Designing a nanobody against an IrrE N-terminal-like domain

The surface this nanobody covers is made of helices and loops, with exposed aromatic side chains lying alongside charged ones. It belongs to an IrrE N-terminal-like domain-containing protein from Magnetococcales. All structures and binding outcomes here are computed, so experiments might tell a different story.

Target sequence: MVQPAQISKQKIEELAEQFAQVVGYQPGGDLREIIENKLGGELKYADASEWFNTEDGSIKVRARKDFTITLANFTGPLRNRFTIAHELGHYVIHSRMGEVPIEAPRKGRSVAERQADAFAAAFLMPKEQFLTFFDSMGENPDLELIAGHFRVSKSAANYRAQEFGHTID

Starting nanobody: QVQLQESGGGLVQSGGSLRLSCAASRNVSITLAAGWYRQAPGNQRELVASIIKSGSTSYVDSVKGRFTISRDIAENTVYLQMNSLNPEDTAVYYCKGAQEGIFEPDTYWGKGTQVTVSS

Modelled complex:
């Protein structure tokens, strides 16, 4: 089981945005490029049978620049982008860039899983960029446009808006 | 609180048929994926059949041609039609469903229904 990091949610989000700058990630960017070419990781895809037979999603970190993220081949590209960012959170925060070997399960309600979610949300949807894009729509925010700009699911974009105190009908 | 409820199990003679149903409650959806598992005493739970959003299905070899998984989206229910049953099919059958979550899919297990095949 992955142990939670001893840092606040705010610090996790700052780290995620700083890491995005270091690896050159911009909203909608190529996550495969970052994982495979910048960080030395591997992306694998599981079919439904494999997905149902394993409880983890997940990441296995063996060492620095030696990790595997397993994705579902049926959940869709936007969902998989969030999963990649979530597992990247485990790599950066919980393995400390491979210094600590870990194997993180696909799901759970642990503090460590919530930390990886916070990392993923801030990595994919940085606060200033999100609020700037949101505010550009004036009184009629369009969830589909927001989700499209950041290349996340509508549910993830809505969750991010709610974190900043906004409700989109 | 029960989110998935199996029914249709029971005692059947070898060569017979049963149809299992797994009804999802109003607040739970099985549209992303659903599967049937079984567990005989002393064994690990094994996936028997699955169906995903596209309608694609998968089966373990021991049930191919005998079992059919299907789904009625309007009734929020997944089925397992089991034909040509033999005593080796005796097990507790469990339904597992998956729906879209905020980030990761949410998954749910049913409580199980006993299937006993007599010789």
């Amino acid at each position: 089981m992955v142990q939670p990091a001893q840092i606040s949610k705010q610090k996790i989000e700052e780290l995620a945005e700083q890491f995005a700058q270091v690896v050159g990630y911009q909203p909608g960017g190529d996550l495969r490029e970052i994982i495979e070419n910048k960080l030395g990781g591997e992306l694998k895809y599981a079919d439904a049978s494999e997905w149902f037979n394993t409880e983890d999603g997940s990441i296995k970190v063996r060492a620095r620049k030696d990790f595997t993220i397993t994705l579902a081949n049926f959940t869709g590209p936007l969902r998989n982008r969030f999963t990649i960012a979530h597992e990247l959170g485990h790599y950066v925060i919980h393995s400390r860039m491979g210094e600590v070997p870990i194997e993180a399960p696909r799901k759970g309600r642990s503090v460590a899983e919530r930390q990886a979610d916070a990392f993923a949300a801030a990595f994919l949807m940085p606060k200033e960029q999100f609020l700037t894009f949101f505010d550009s729509m004036g009184e009629n925010p369009d969830l589909e446009l927001i989700a499209g700009h950041f290349r996340v699911s509508k549910s993830a974009a809505n969750y991010r808006a709610q974190e900043f105190g906004h409700t989109i009908d | 609180q029960v989110q998935l409820q199996e029914s249709g199990g029971g005692l059947v003679q070898s060569g017979g048929s049963l149809r299992l149903s797994c009804a999802a409650s109003r607040n739970v959806s099985i549209t992303l994926a659903a599967g049937w598992y079984r567990q005989a005493p002393g064994n690990q739970r094994e996936l028997v059949a699955s169906i995903i959003k596209s309608g694609s299905t998968s089966y373990v070899d021991s049930v191919k041609g005998r079992f059919t998984i299907s789904r009625d989206i309007a009734e929020n229910t997944v089925y397992l039609q089991m034909n040509s049953l033999n005593p080796e099919d005796t097990a507790v059958y469990y339904c597992k469903g998956a729906q879209e979550g905020i980030f990761e899919p949410d998954t749910y297990w049913g409580k199980g229904t006993q299937v006993t095949v007599s010789s």

Residues are numbered sequentially along each chain, not by an antibody scheme. At the start, the binder's framework and its first two binding loops, CDR1 and CDR2, gather around target Phe52 and Phe74. The third loop, CDR3, reaches from target Trp51 past Arg79 to Tyr159. Each mutant swaps binder residues in the reference, meaning the best design so far, and is compared with it.

1. Is leucine in place of Pro105, in CDR3, a gain, a loss or neutral for predicted binding? Result: a gain. Proline rests against target Trp51, while leucine also reaches Thr75 and Arg79. The longer hydrophobic side chain probably fills this space better, although binder Ile102 gives up its backbone hydrogen bonds to target Arg79 and Ser155. This mutant becomes the reference.

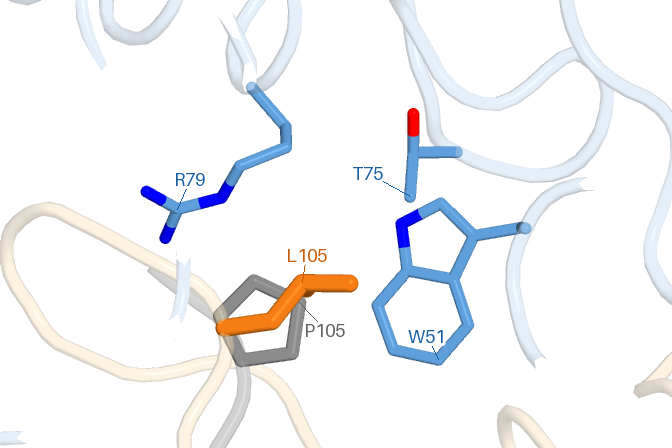
Leucine (new, orange) in place of Pro105 (old, gray), with target Trp51, Thr75 and Arg79 in blue. In every panel, a dashed line is a polar contact in that particular model; the text counts only contacts that most of the models share.

2. Is binding expected to be better or worse with proline in place of Leu32 in CDR1 and isoleucine in place of Phe103 in CDR3? Result: far worse. In the reference, Leu32 touches target Phe74, and Phe103 lies against target Phe82, Asp117 and Tyr159. The mutant has no reliable modelled placement. Either a constrained CDR1 backbone or the missing aromatic ring could be responsible.

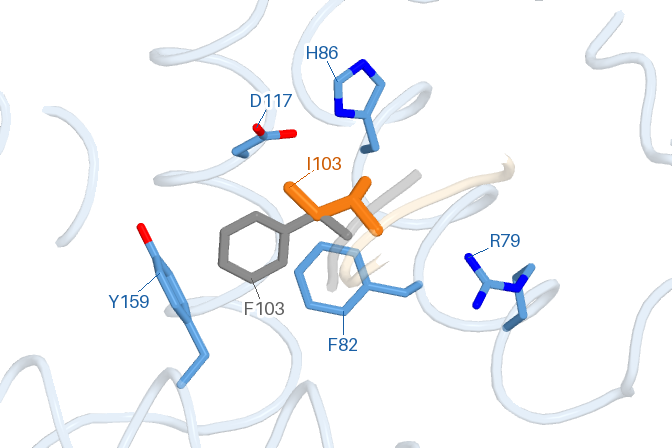
Isoleucine in place of Phe103, with target Phe82, Asp117 and Tyr159.

3. Imagine serine in place of Ala34 in CDR1, again with isoleucine in place of Phe103. How does predicted affinity compare? Result: lower than the reference. Ala34 only grazes target Phe52, whereas Phe103 is well packed, so the lost ring is the likelier cause. Neither swap is tested alone, however, and the new contacts are uncertain.

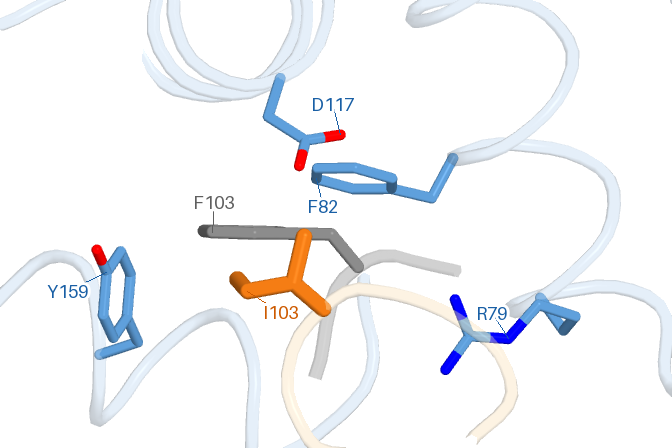
Isoleucine in place of Phe103, with target Arg79, Phe82, Asp117 and Tyr159.

4. Would passing over tryptophan in place of Ile102, in CDR3, mean missing a better binder? Result: no, predicted binding declines sharply. Isoleucine sits against target Ser155 and Tyr159 on a helix. Tryptophan may be too bulky there, though no dependable complex emerges to confirm it.

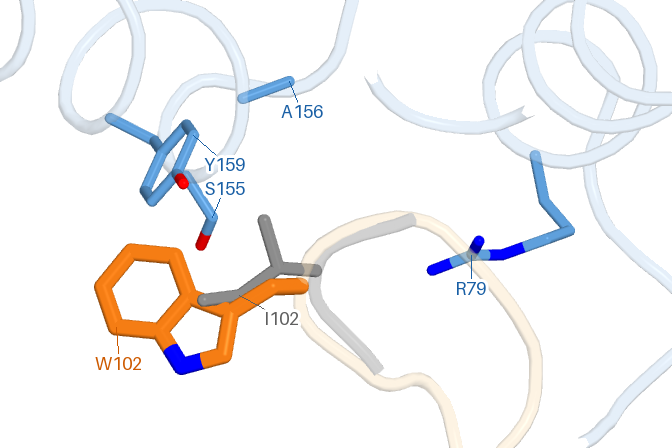
Tryptophan in place of Ile102, with target Ser155, Ala156 and Tyr159.

5. True or false: arginine in place of Ile52 in CDR2, with proline in place of Ile102, weakens predicted binding? Result: true, greatly. Binder Ile52 normally meets target Phe74, and Ile102 meets target Ser155 and Tyr159. The mutant's position is unresolved, but a charge at a nonpolar contact and a restricted CDR3 backbone could each be costly.

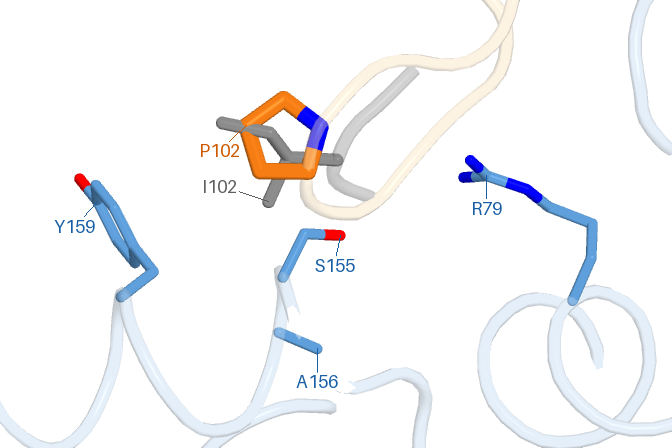
Proline in place of Ile102, with target Arg79, Ser155 and Tyr159.

6. Gain, loss or neutral: what is predicted for arginine in place of Ala33 in CDR1, with histidine in place of Phe103? Result: a large loss. The small alanine tucks against target Phe52 and Phe74, where arginine may not fit. Histidine offers target Phe82 and Tyr159 a smaller, more polar ring. Without a trustworthy bound structure, both explanations remain inferences.

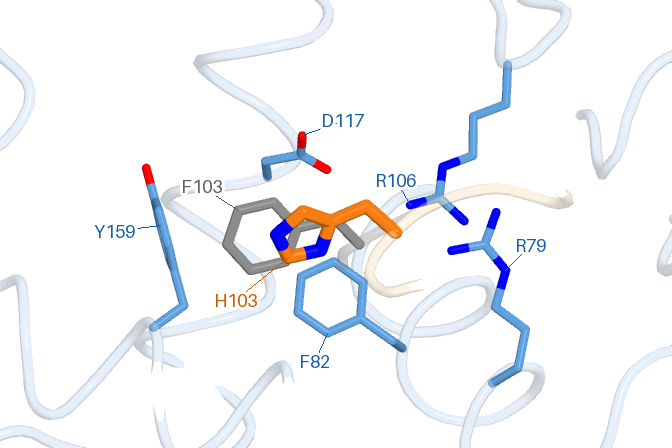
Histidine in place of Phe103, with target Phe82, Asp117 and Tyr159.

7. Does modelled binding get better or worse with only methionine in place of Ile52? Result: much worse. The binder no longer settles into a clear position. Both side chains are hydrophobic, which suggests that isoleucine's compact, branched shape matters beside target Phe74.

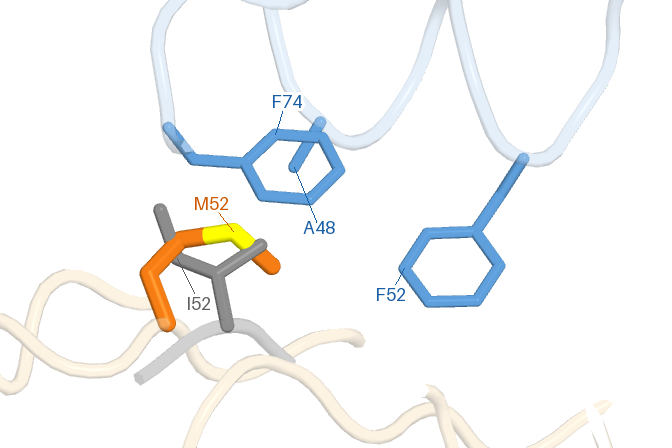
Methionine in place of Ile52, with target Ala48, Phe52 and Phe74.

8. Picture proline in place of Ile52 and, in CDR3, aspartate in place of Gly101. How does computed affinity compare? Result: far lower than the reference. The swaps put at risk Ile52's contact with target Phe74 and Gly101's backbone hydrogen bond to target Arg79. Both reduce backbone freedom and might distort their loops, but the bound arrangement is too uncertain to tell.

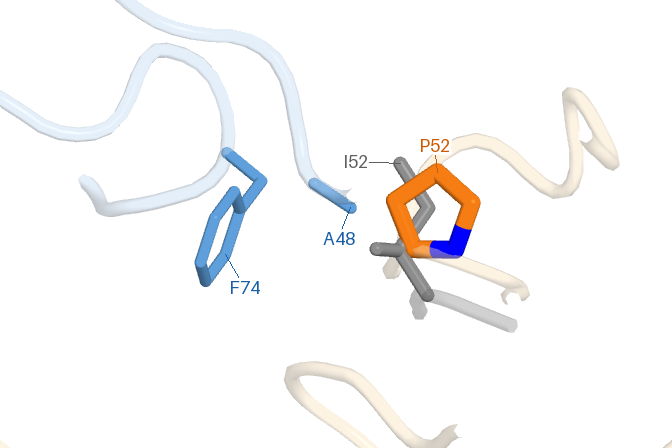
Proline in place of Ile52, with target Ala48 and Phe74.

9. Would skipping arginine in place of both Lys53 in CDR2 and Glu104 in CDR3 mean missing a better binder? Result: no, predicted binding is about the same. Binder position 53 has no lasting contact either way. Glu104 hydrogen bonds to target His86 but lies near the similarly charged Asp117. Arg104 forms salt bridges with target Glu113 and Asp117 and a hydrogen bond to the backbone of Gly108, yet presses against the positive Arg109. These effects may cancel, and neither swap is kept.

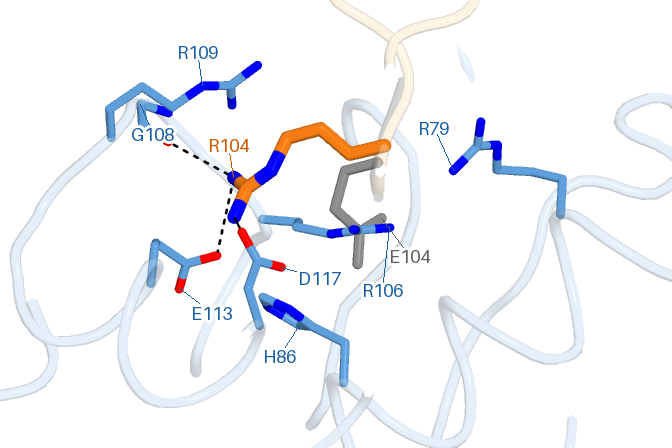
Arginine in place of Glu104, with target His86, Gly108, Arg109, Glu113 and Asp117.

10. True or false: aspartate in place of both Ser58 in CDR2 and Lys96 in CDR3 loosens predicted binding? Result: true, by a wide margin. Ser58 merely brushes target Ser49, while Lys96 lies along target Phe52. A short, negative aspartate probably cannot replace lysine's long chain against that ring, although the swaps are not separated and the mutant cannot be placed reliably.

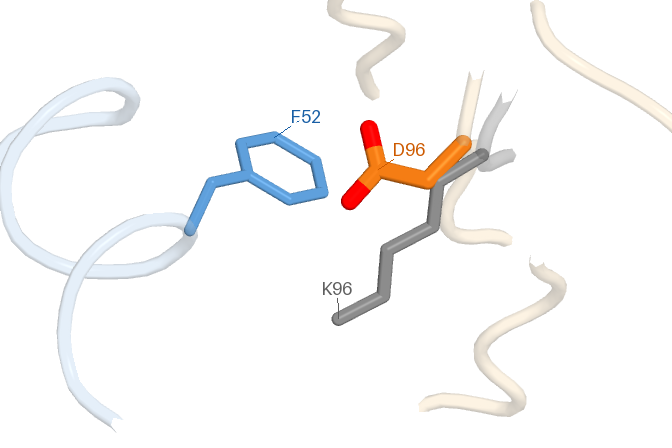
Aspartate in place of Lys96, with target Phe52.

11. Is methionine in place of Ile52, with tryptophan in place of Glu100 in CDR3, a predicted gain, loss or neutral change? Result: a loss. Here methionine keeps the contact with target Phe74 and adds Ala48. Tryptophan leans on target Thr75 and Arg79 but forfeits glutamate's salt bridge to Arg79. Binder Ile102 regains its backbone hydrogen bonds, while Ala33, Leu47 and Ser50 lose packing against target Phe74, Ser49 and Phe52, respectively. The new contacts apparently do not repay those losses.

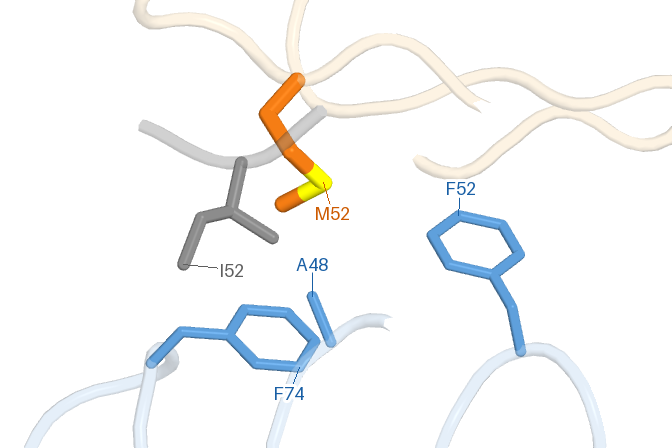
Methionine in place of Ile52, with target Ala48, Phe52 and Phe74.

12. Is binding predicted to be better or worse with tryptophan in place of Gly35 in CDR1 and methionine in place of Ile52? Result: far worse. Gly35 lies just within reach of target Phe52, so a large ring might crowd it, though no convincing complex is found. Methionine at the contact with target Phe74 is already damaging alone, leaving tryptophan's share unknown.

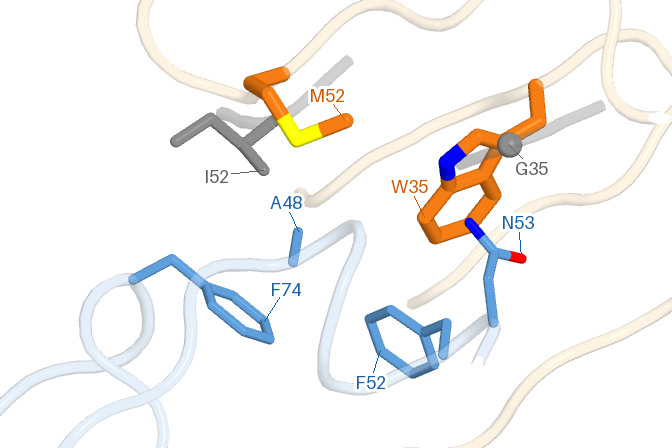
Tryptophan in place of Gly35 and methionine in place of Ile52, with target Phe52 and Phe74.

13. Imagine leucine in place of Lys53 and tyrosine in place of Glu104. How does expected affinity compare? Result: lower than the reference. Binder position 53 still makes no steady contact. Tyrosine removes the repulsion with target Asp117, hydrogen bonds to it and to His86, and touches Phe82 and Arg106. Binder Leu105 loses touch with target Arg79, but the contacts mostly look favorable and do not explain the decline.

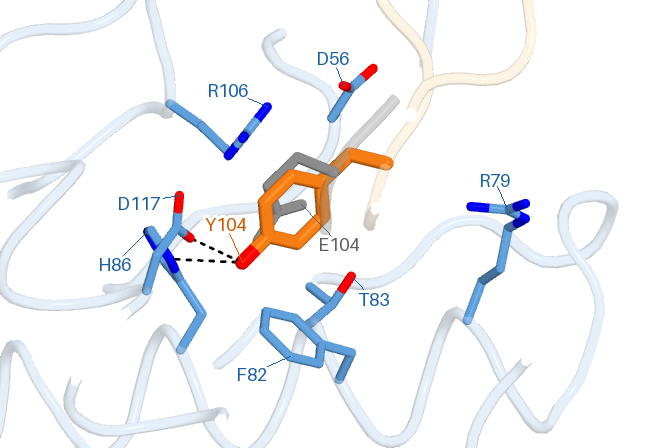
Tyrosine in place of Glu104, with target Phe82, His86, Arg106 and Asp117.

14. Would leaving out the single swap of arginine in place of Ile52 mean missing a better binder? Result: no, predicted binding falls steeply. The mutant has no well-defined position on the target. As with methionine, a long, flexible chain seems a poor substitute for isoleucine beside target Phe74, and the charge may add to the cost.

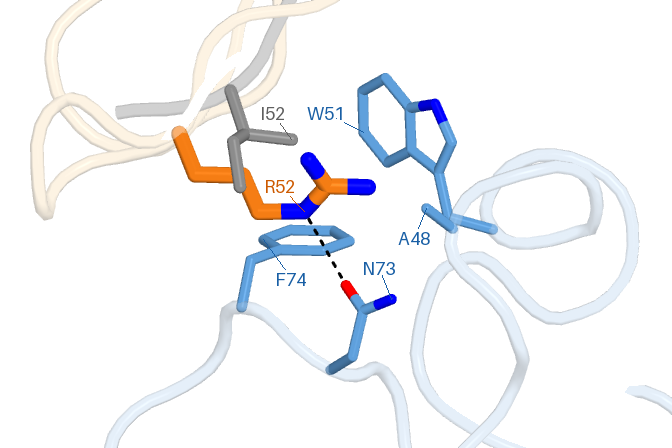
Arginine in place of Ile52, with target Ala48, Trp51 and Phe74.

15. True or false: glycine in place of Ile102, with tyrosine in place of Phe103, weakens modelled binding? Result: false, it is roughly equal. Glycine gives up packing against target Ser155 and Tyr159, and its backbone bonds to target Arg79 as binder Gly101 lets go. Tyrosine keeps the ring's contacts, reaches target Ala121 and Ala156, and adds hydrogen bonds with Arg106 and Glu163. That may offset the missing isoleucine. The reference stays.

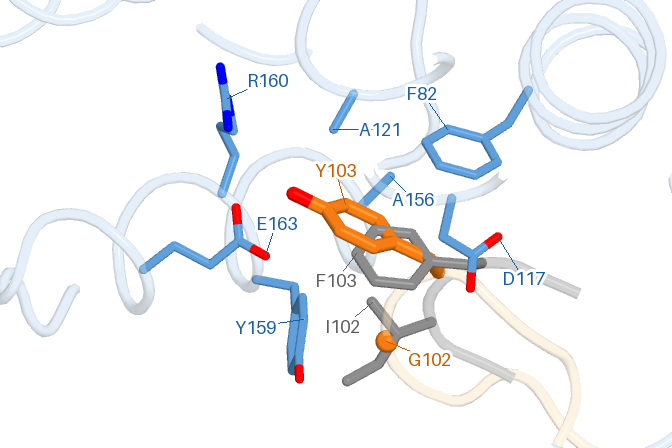
Glycine in place of Ile102 and tyrosine in place of Phe103, with target Phe82, Tyr159 and Glu163.

16. Gain, loss or neutral: what is predicted for leucine in place of Ile102, with tyrosine in place of Phe103? Result: neutral. Leucine still meets target Ser155 and Tyr159. Tyrosine keeps the packing against target Phe82, Asp117 and Tyr159 and the backbone bond to Arg79. Similar side chains appear to do similar work, and neither is carried forward.

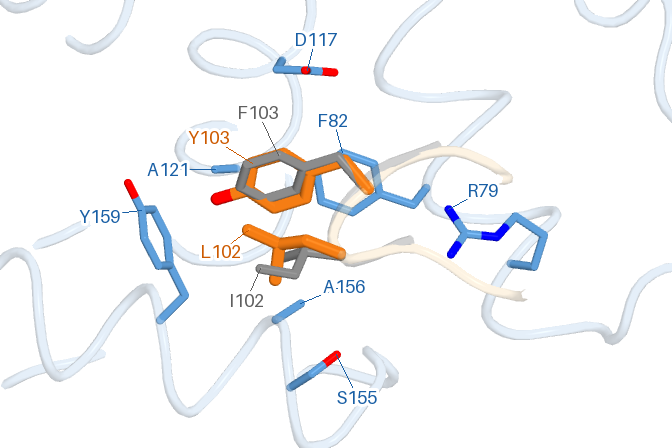
Leucine in place of Ile102 and tyrosine in place of Phe103, with target Phe82, Ser155 and Tyr159.

17. Is binding expected to be better or worse with aspartate in place of Glu100 and isoleucine in place of Leu105? Result: better. Aspartate keeps the salt bridge to target Arg79 without glutamate's packing. Isoleucine touches target Trp51, Thr75 and Arg79 just as leucine does, and binder Leu32 now reaches target Thr75. The loop may seat more snugly, but neither swap can take the credit alone. Both enter the reference.

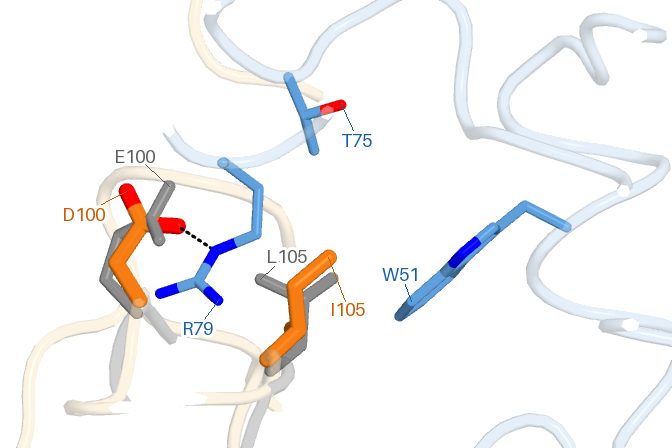
Aspartate in place of Glu100 and isoleucine in place of Leu105, with target Trp51, Thr75 and Arg79.

18. Picture the reference with only threonine in place of Ser50, in CDR2. How does predicted affinity compare? Result: higher. Serine touches target Phe52, and threonine reaches Ala48 as well. Its extra methyl group plausibly fills a small gap, outweighing the lost hydrogen bond between binder Glu104 and target His86. The swap is kept.

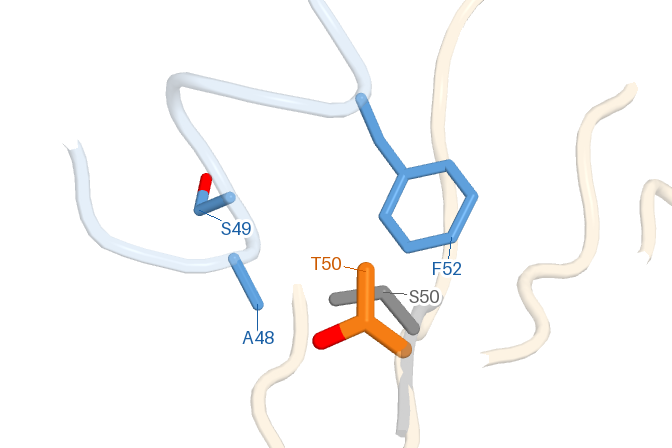
Threonine in place of Ser50, with target Ala48, Ser49 and Phe52.

The best design overall is mutant 18, which carries threonine in place of Ser50, aspartate in place of Glu100 and isoleucine in place of Pro105. It is predicted to bind far better than the starting nanobody, with moderate confidence in the modelled interface.

Final sequence: QVQLQESGGGLVQSGGSLRLSCAASRNVSITLAAGWYRQAPGNQRELVATIIKSGSTSYVDSVKGRFTISRDIAENTVYLQMNSLNPEDTAVYYCKGAQDGIFEIDTYWGKGTQVTVSS

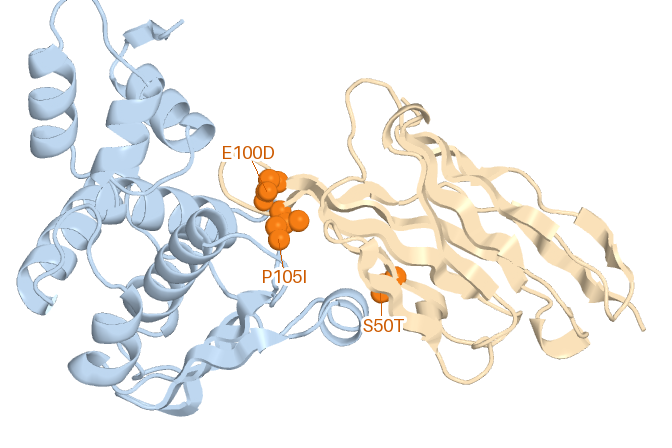
The whole final complex, with the target pale blue, the binder pale orange and the changed side chains Thr50, Asp100 and Ile105 as orange spheres.

The predictions favor a binder that fits closely around the target's exposed aromatic rings. Binder Ala33, Tyr37, Leu47, Thr50 and Lys96 surround target Phe52, with threonine preferred to serine at position 50. Binder Leu32, Ala33 and Ile52 cover target Phe74, and every mutant that replaces Ile52 fares worse. Against target Trp51, a branched hydrophobic side chain at binder position 105 is preferred to proline.

Along the rest of CDR3, they favor an acidic residue at position 100 to pair with target Arg79, and phenylalanine or tyrosine at 103 against target Phe82 and Tyr159. Binder position 102 accepts isoleucine or, alongside Tyr103, leucine or glycine. Mutants with extra contacts at binder position 104 bring no predicted improvement.

The clearest things to avoid in the binder are long, flexible side chains at 52 and tryptophan at 102. New prolines in the contacting loops and new charges beside target Phe52 also look unfavorable, though that evidence comes only from paired swaps.